The target is a translation initiation factor IF-2 domain-containing protein from Candidatus Woesebacteria.

Target sequence: MGKLKEGEIAVFLKAESLGSLEALLGSLPAGIIVVGAGAGDVSQSDVLNAKSLNARIFAFEVAVSANVAKLAESEGLHIEKFEVIYKLLERLGELLKKGQIEILGKAEILVTFPFNNKKVAGCKALEGKISKNDLIIVKRGEKEIGMARAVSMKRQKNELTEAKAGEEFGVIFEPQLDFEIGDVLVSVRK

Starting nanobody, numbered sequentially along its chain: QVQLVESGGGLVQAGGSLRLSCTASGYTGEKVADAWYRQAPGKERELVAAILEDGWTLYADSVKGRFTISRDNTKNTVSLQMDSLKPEDTAVYYCNAKYPSRRPRQLDSFWGQGTQVTVSS

The two are predicted to dock like this:
């Protein structure tokens, strides 16, 4: 359930009826992991459950009210609506082909400091957003140096925040990576 | 060549305050970071505070809430306000400035000569 292989996509399915849901379940391409399913319109409960399971919601022939859509947006959850089953399946195929990593933001390491037996990277956000607890891929040119969580981010005097393009920030990784000046941080959605 | 001169050190009683200043002269290109380090007798040099171009700051845990780093670009000066001083803050304080290097993935780093801070109990 929370153990996706590389390339797999977790989905939460909502369909107009149990019959429609059964048809969807029987037609899913390989690589789609159904972590939850139900009949009826997408509810706030569905959004929270899908968030806890790190899944996208695919809604087939059902409604998503403005309140539910707003909740999903505030939680960073993707909901996609479909009225034609083949379009839903085509979209799943597209996601599988593109891989399952969504890029949220990028930053460049400008300077490093030793700090209490750790190493702090002083960074400048280049595009998008970098947030505390994001999963970060560290790249050196085309080479991937490693992957870690941004377990501490500091802006000015505050411990927690997000950094937008153009802003400078410091970050501590867990695990500690062998990063260097000039490396690029790529924040991704798991 | 960049030269850094610290000032403002001295003897102060515990609970007192000092303000250190570091003025840079020479090379005035694009600066990456300013920092203060300190070295107490018998100990290794440690980072005290740092400030980046956009004003982001970093403080050692031992001084957080008591020390404030600031920059005055019109005077090419970086300062360290030290309040609520403790005997364990006794050290030689060094300012440090980092500039872009011609070598990729490196910075040119310049140090001051240091200023003594002594906090009596």
């Amino acid at each position: 359930m929370g153990k996706l292989k590389e390339g797999e996509i977790a989905v939460f399915l909502k369909a107009e009826s149990l019959g429609s849901l059964e048809a969807l379940l029987g037609s899913l391409p390989a690589g789609i992991i159904v972590v939850g399913a139900g009949a009826g319109d997408v509810s706030q409960s569905d959004v929270l459950n899908a968030k806890s399971l790190n899944a996208r919601i695919f809604a087939f022939e059902v409604a998503v009210s403005a309140n539910v859509a707003k909740l999903a947006e505030s939680e960073g959850l993707h909901i996609e609506k479909f009225e034609v089953i083949y379009k839903l399946l085509e979209r799943l195929g597209e996601l599988l082909k593109k891989g399952q990593i969504e890029i949220l933001g990028k930053a460049e390491i400008l300077v490093t400091f030793p700090f209490n037996n750790k190493k702090v990277a002083g960074c400048k956000a280049l595009e998008g957003k970098i947030s505390k607890n994001d999963l970060i891929i560290v790249k050196r040119g085309e080479k991937e140096i490693g992957m870690a969580r941004a377990v501490s981010m500091k802006r000015q005097k505050n411990e927690l925040t997000e950094a937008k393009a153009g802003e400078e920030f410091g970050v501590i990784f867990e695990p500690q990576l062998d990063f260097e000046i000039g490396d690029v941080l790529v924040s991704v959605r798991k | 060549q960049v030269q850094l001169v610290e000032s403002g050190g001295g003897l102060v009683q515990a609970g007192g305050s000092l303000r250190l200043s570091c003025t840079a002269s020479g090379y005035t290109g694009e600066k990456v970071a300013d920092a203060w380090y300190r070295q107490a007798p018998g100990k290794e040099r440690e980072l005290v505070a740092a400030i980046l171009e956009d004003g982001w700051t970093l403080y050692a845990d031992s001084v957080k809430g008591r020390f404030t780093i600031s920059r005055d670009n019109t005077k090419n000066t970086v300062s360290l306000q030290m309040d609520s001083l403790k005997p364990e803050d006794t050290a030689v304080y060094y300012c440090n400035a980092k500039y872009p290097s011609r070598r990729p993935r490196q910075l040119d780093s310049f140090w001051g000569q240091g200023t003594q801070v002594t906090v009596s109990s």

Every structure here is computed, and every statement about binding is inferred from those models rather than measured.

## Candidate 1: R105P

The starting nanobody is the first reference. Its R105, in CDR3, forms a salt bridge with target D183, hydrogen-bonds to the backbone of I181, and lies against G182 and the similarly charged R140. With proline here, computed binding drops sharply, and the model cannot place the binder reliably. Proline offers neither a charge nor a hydrogen-bond donor, and may also distort the loop.

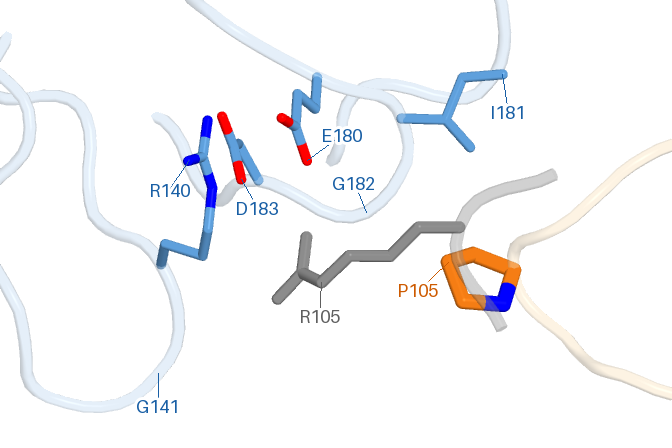
R105P overlaid on the earlier pose near target R140, I181 and D183, with the old side chain gray, the new one orange and target residues blue. Each close-up shows one of several predicted models, with close polar atoms joined by dashes; the text follows the consensus of the predictions, so the two can differ.

## Candidate 2: W56D

Binder W56, in CDR2, covers target K154, R155, E168, F169 and G170, and hydrogen-bonds to the K154 backbone. Aspartate makes the nanobody far less likely to bind, by the model, and no trustworthy arrangement emerges. It probably costs a broad nonpolar surface while adding negative charge near target E168.

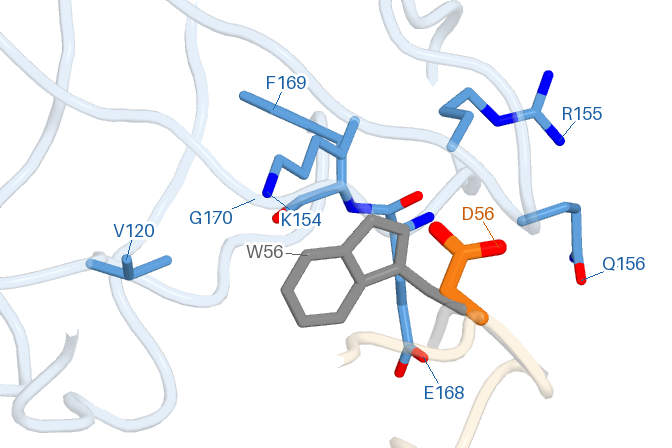
W56D overlaid on the earlier pose, beside target K154, E168 and F169.

## Candidate 3: L52I and L107Y

In CDR2, L52 rests against target V111, F113, G122 and E168; in CDR3, L107 meets target V111 and I181. The paired substitutions bring a large predicted loss, leaving the docking uncertain. Isoleucine branches closer to the backbone and tyrosine is bulkier, so either might fit poorly.

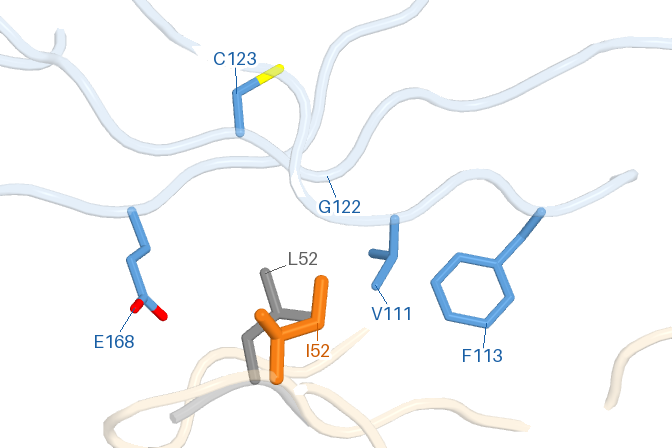
L52I near target V111, F113, G122 and E168.

## Candidate 4: D54E

D54, in CDR2, makes a backbone hydrogen bond with target E168 but also holds its negative charge close to that glutamate. With D54E, the modelled interface improves, and this becomes the reference. E54 keeps the bond without the close approach of like charges, and binder G55 and W56 gain backbone hydrogen bonds to E168. The extra methylene probably lets the carboxylate move aside so the loop can settle.

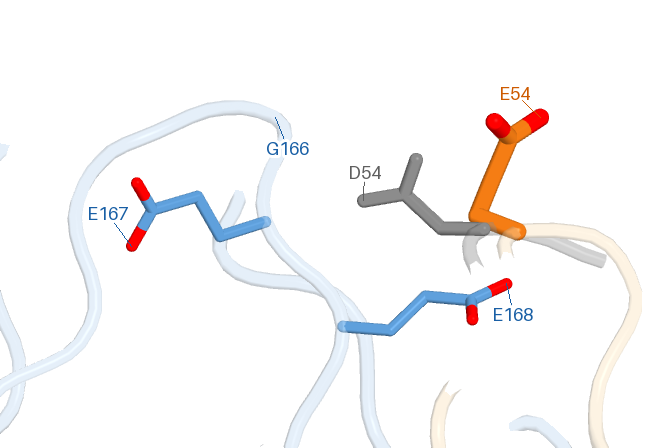
D54E beside target E167 and E168.

## Candidate 5: K98R

K98, in CDR3, leans on target V111. Arginine leaves computed binding essentially unchanged, so the reference keeps lysine. R98 retains the V111 contact and adds a hydrogen bond to the target's T112 backbone, a reminder that an extra bond need not bring a net gain.

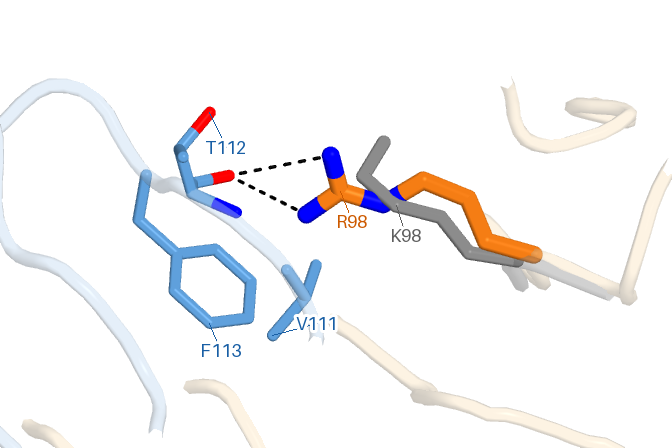
K98R beside target V111, T112 and F113.

## Candidate 6: L58I and R105K

L58, in CDR2, nestles among target F113, F115 and V120, while binder R105 bonds to target D183 and I181. Although both substitutions are conservative, they are predicted to weaken binding greatly, and the binder has no dependable placement. Lysine keeps the charge but loses the many-pronged guanidinium group, and isoleucine changes the branching. Either could be responsible.

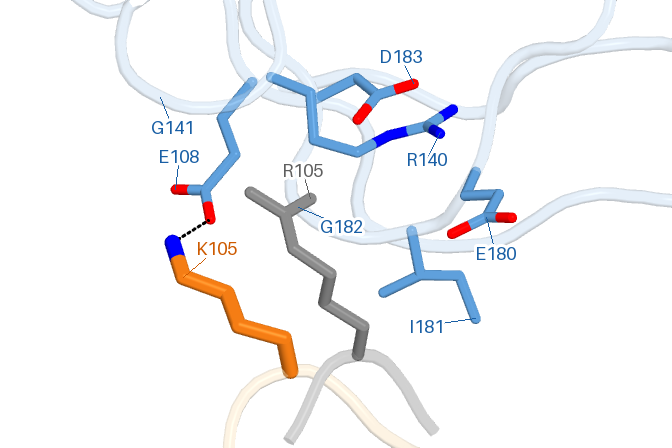
R105K near target R140, I181 and D183.

## Candidate 7: G55R and T57P

In CDR2, G55 makes a backbone hydrogen bond to target E168, and T57 bonds to the backbone of target Q156. The modelled interface deteriorates severely with arginine and proline, leaving no clear docking geometry. Replacing glycine and introducing proline both restrict the backbone, which may disturb the loop's shape.

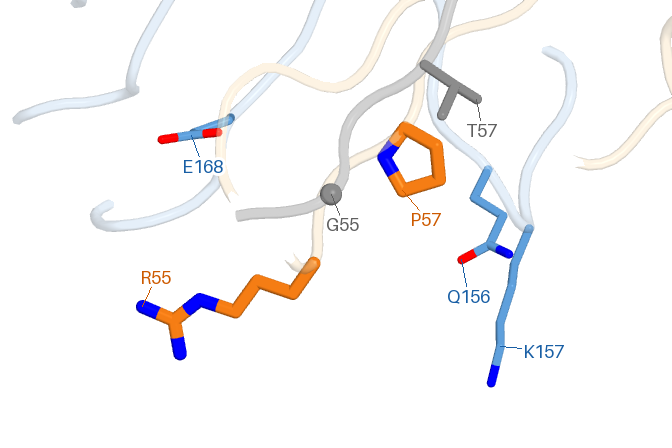
G55R and T57P near target Q156, K157 and E168.

## Candidate 8: R105T

Threonine replaces the CDR3 arginine that engages target D183 and the I181 backbone. The result is a large predicted loss, with the binder's position unresolved. Threonine is neutral and probably too short to reach these partners. Its outcome suggests that the earlier loss with proline involved more than backbone strain.

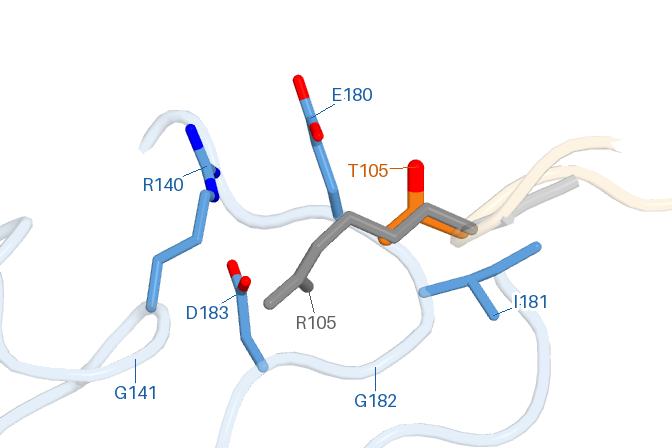
R105T overlaid on the earlier pose, near target R140, I181 and D183.

## Candidate 9: T57E and R105Y

These substitutions remove the binder threonine bonded to target Q156 and the arginine paired with target D183. By the model, the candidate is much less likely to bind and cannot be docked convincingly. Tyrosine cannot make the salt bridge, which fits the other results at 105, though E57 may contribute too.

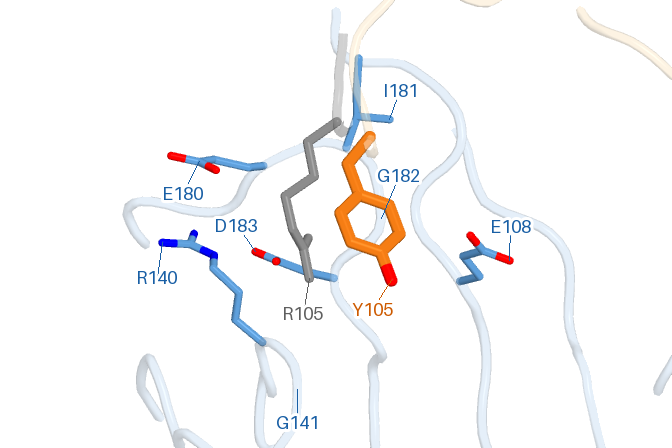
R105Y overlaid on the earlier pose, near target R140, I181 and D183.

## Candidate 10: L52M

Methionine replaces the CDR2 leucine lying against target V111, F113, G122 and E168. Computed binding goes up, and L52M joins D54E in the reference. M52 trades F113 for target L110 while keeping the other contacts, and binder V32 regains contact with L110. A flexible, unbranched side chain seems to follow these target strands better.

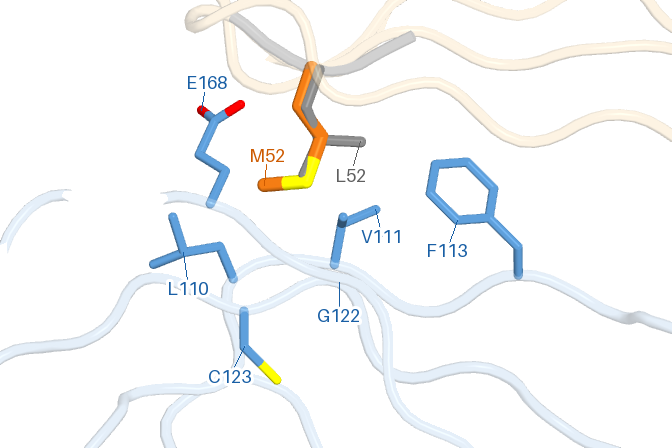
L52M near target L110, V111, F113 and G122.

## Candidate 11: G55S

Serine adds a small side chain where binder G55 makes its backbone hydrogen bond to target E168. This is predicted to weaken binding. S55 loses the bond and only grazes target Q156 and E168, although binder W56 picks up target G122. The turn may need a backbone conformation that comes most easily to glycine.

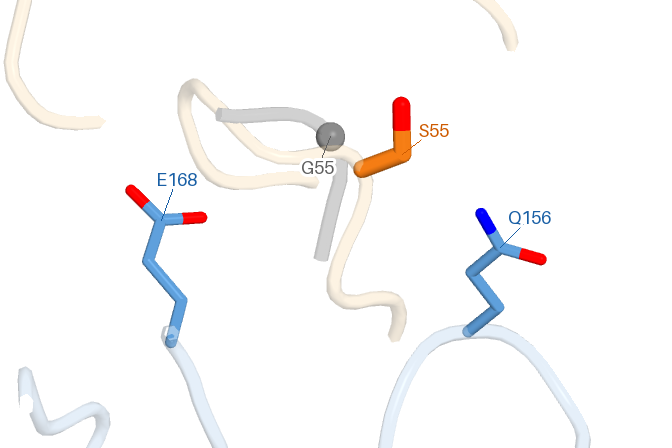
G55S beside target Q156 and E168.

## Candidate 12: T57L

In the current reference, binder T57 only brushes target Q156 and K157. With leucine, computed binding goes down. L57 sits against Q156 and binder W56 reaches target G122, but G55 and W56 lose their backbone hydrogen bonds to target E168, and W56 its bond to K154. A local contact apparently comes at the cost of shifting CDR2.

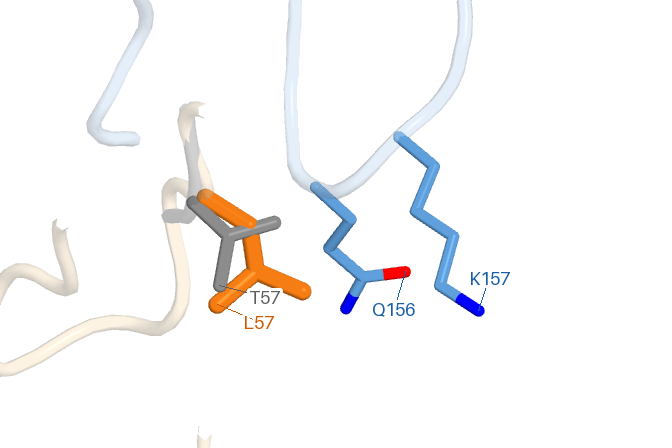
T57L beside target Q156 and K157.

## Candidate 13: E53D and L107A

E53, in CDR2, has only a marginal contact with target E168, while binder L107 lies against target V111 and I181. Shortening both produces a large predicted loss. D53 gains a backbone hydrogen bond to E168, but binder G55 and W56 lose theirs. A107 scarcely reaches I181, and binder R105 loses its bond to that residue. Both loops are disturbed, so neither substitution can be singled out.

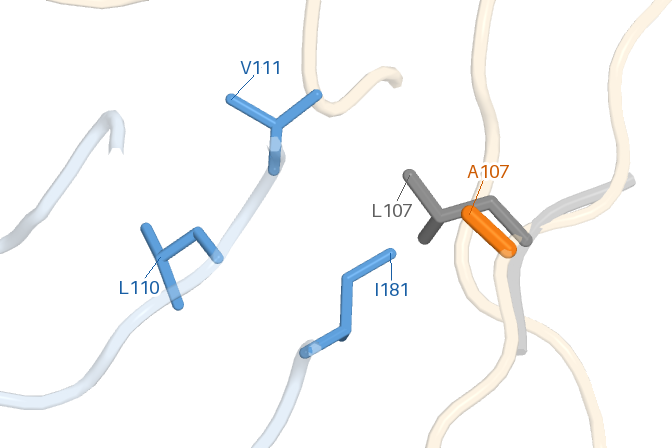
L107A near target L110, V111 and I181.

## Candidate 14: T57S

Serine removes a methyl group from binder T57, which skims target Q156 and K157. The modelled interface deteriorates. S57 makes the same faint contacts, while binder W56 gains target G122 but loses its backbone bond to E168. With leucine also unfavorable, threonine's branched shape may help hold CDR2 in position.

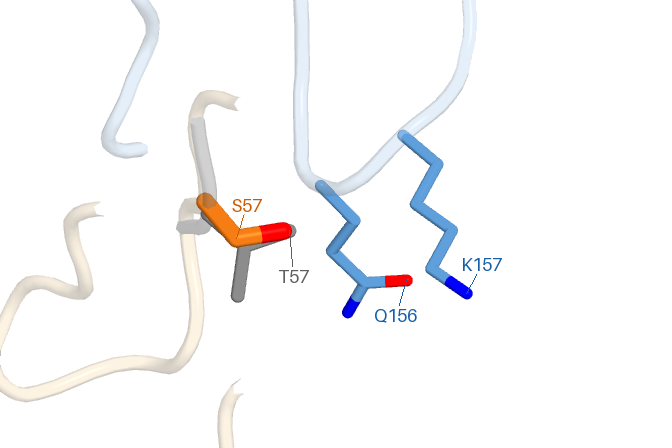
T57S beside target Q156 and K157.

## Candidate 15: V32F

V32, in CDR1, touches target L110. Phenylalanine makes binding far less likely, by the model, and leaves no credible placement. The ring is probably too large for this spot, where binder M52 also meets L110.

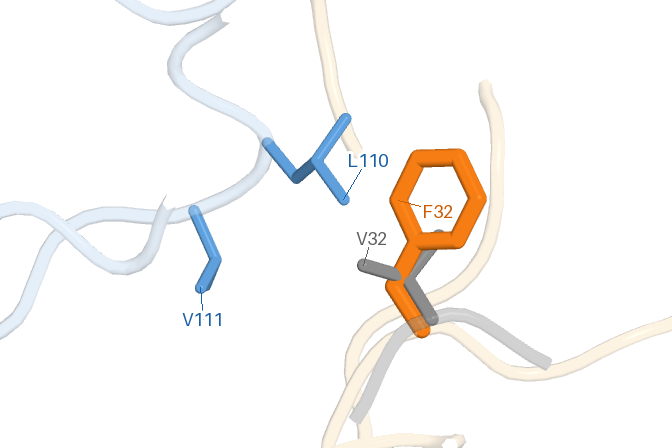
V32F beside target L110 and V111.

## Candidate 16: L58V

Valine shortens the CDR2 leucine that contacts target F113, F115 and V120. It is predicted to weaken binding. V58 keeps only F115, and binder G55 and W56 lose their hydrogen bonds to the target. New contacts, including binder L47 with target P114 and a salt bridge from binder E54 to target R155, do not compensate. Leucine's reach seems necessary to fill this hydrophobic patch.

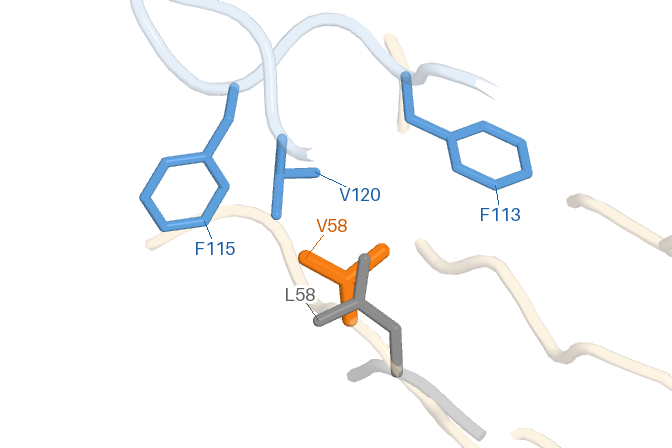
L58V near target F113, F115 and V120.

## Candidate 17: W56M and K98R

Binder W56 now spreads across target F113, V120, K154, R155 and E168 through G170, with hydrogen bonds to K154 and E168; binder K98 touches target V111. Together the substitutions give a predicted gain, and both enter the reference.

M56 covers only R155, E168 and F169, keeping the E168 backbone bond. Binder T57 gains a backbone-to-backbone hydrogen bond with target R155, and L58 reaches target K154. R98 bonds to the target's T112 backbone and rests on F113. A slimmer, still nonpolar residue at 56 may let CDR2 draw closer. K98R alone made little difference on an earlier reference, which points toward W56M, but the two may cooperate.

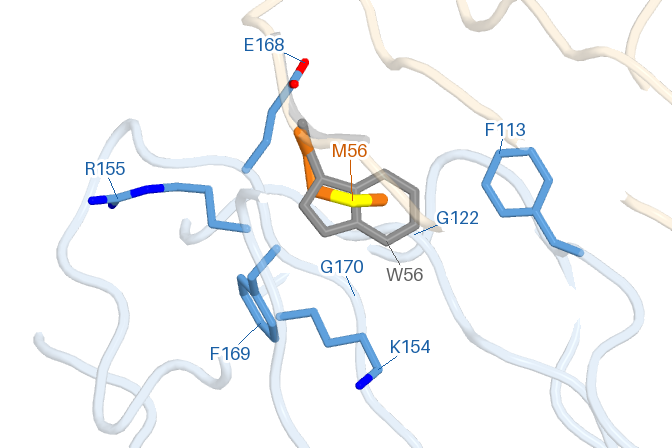
W56M near target R155, E168 and F169.

## Candidate 18: L58E and Y59L

In CDR2, L58 contacts target F113, F115, V120 and K154, and Y59 lies against target K157. With both replaced, computed binding falls steeply and the docking becomes unreliable. Burying a carboxylate among hydrophobic residues is a plausible cause, though losing the tyrosine ring may also matter.

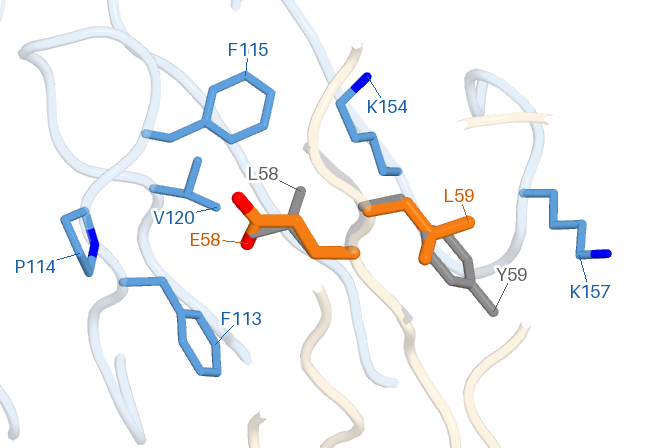
L58E and Y59L overlaid on the earlier pose, near target F113, F115, V120 and K157.

## The best design

Candidate 17 is the best overall, carrying L52M, D54E, W56M and K98R. It is far more likely to bind than the starting nanobody, by the model, although confidence in its interface is only moderate.

Final sequence: QVQLVESGGGLVQAGGSLRLSCTASGYTGEKVADAWYRQAPGKERELVAAIMEEGMTLYADSVKGRFTISRDNTKNTVSLQMDSLKPEDTAVYYCNARYPSRRPRQLDSFWGQGTQVTVSS

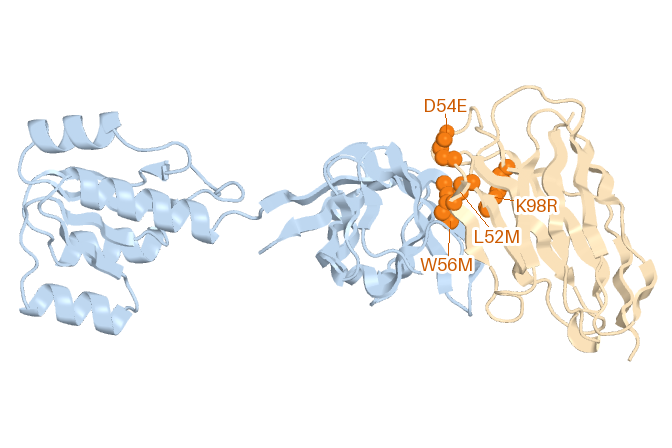
The final complex, with the target pale blue, the binder pale orange and the substituted side chains as orange spheres.

The predictions favor well-fitted nonpolar side chains over the target's L110, V111, F113, F115 and V120: a small valine at binder position 32, methionine at 52, leucine at 58 and probably leucine at 107. They also favor a CDR2 backbone that can hydrogen-bond to target E168 and R155, supported by glutamate at 54, glycine at 55 and threonine at 57. Methionine at 56 does well alongside arginine at 98. In CDR3, arginine at 105 appears to anchor the binder to target D183 and I181, and every candidate replacing it suffers a large predicted loss.

The models argue against bulk at 32, aspartate at 56, shortening the leucine at 58, and any new side-chain contact that costs CDR2 its backbone hydrogen bonds.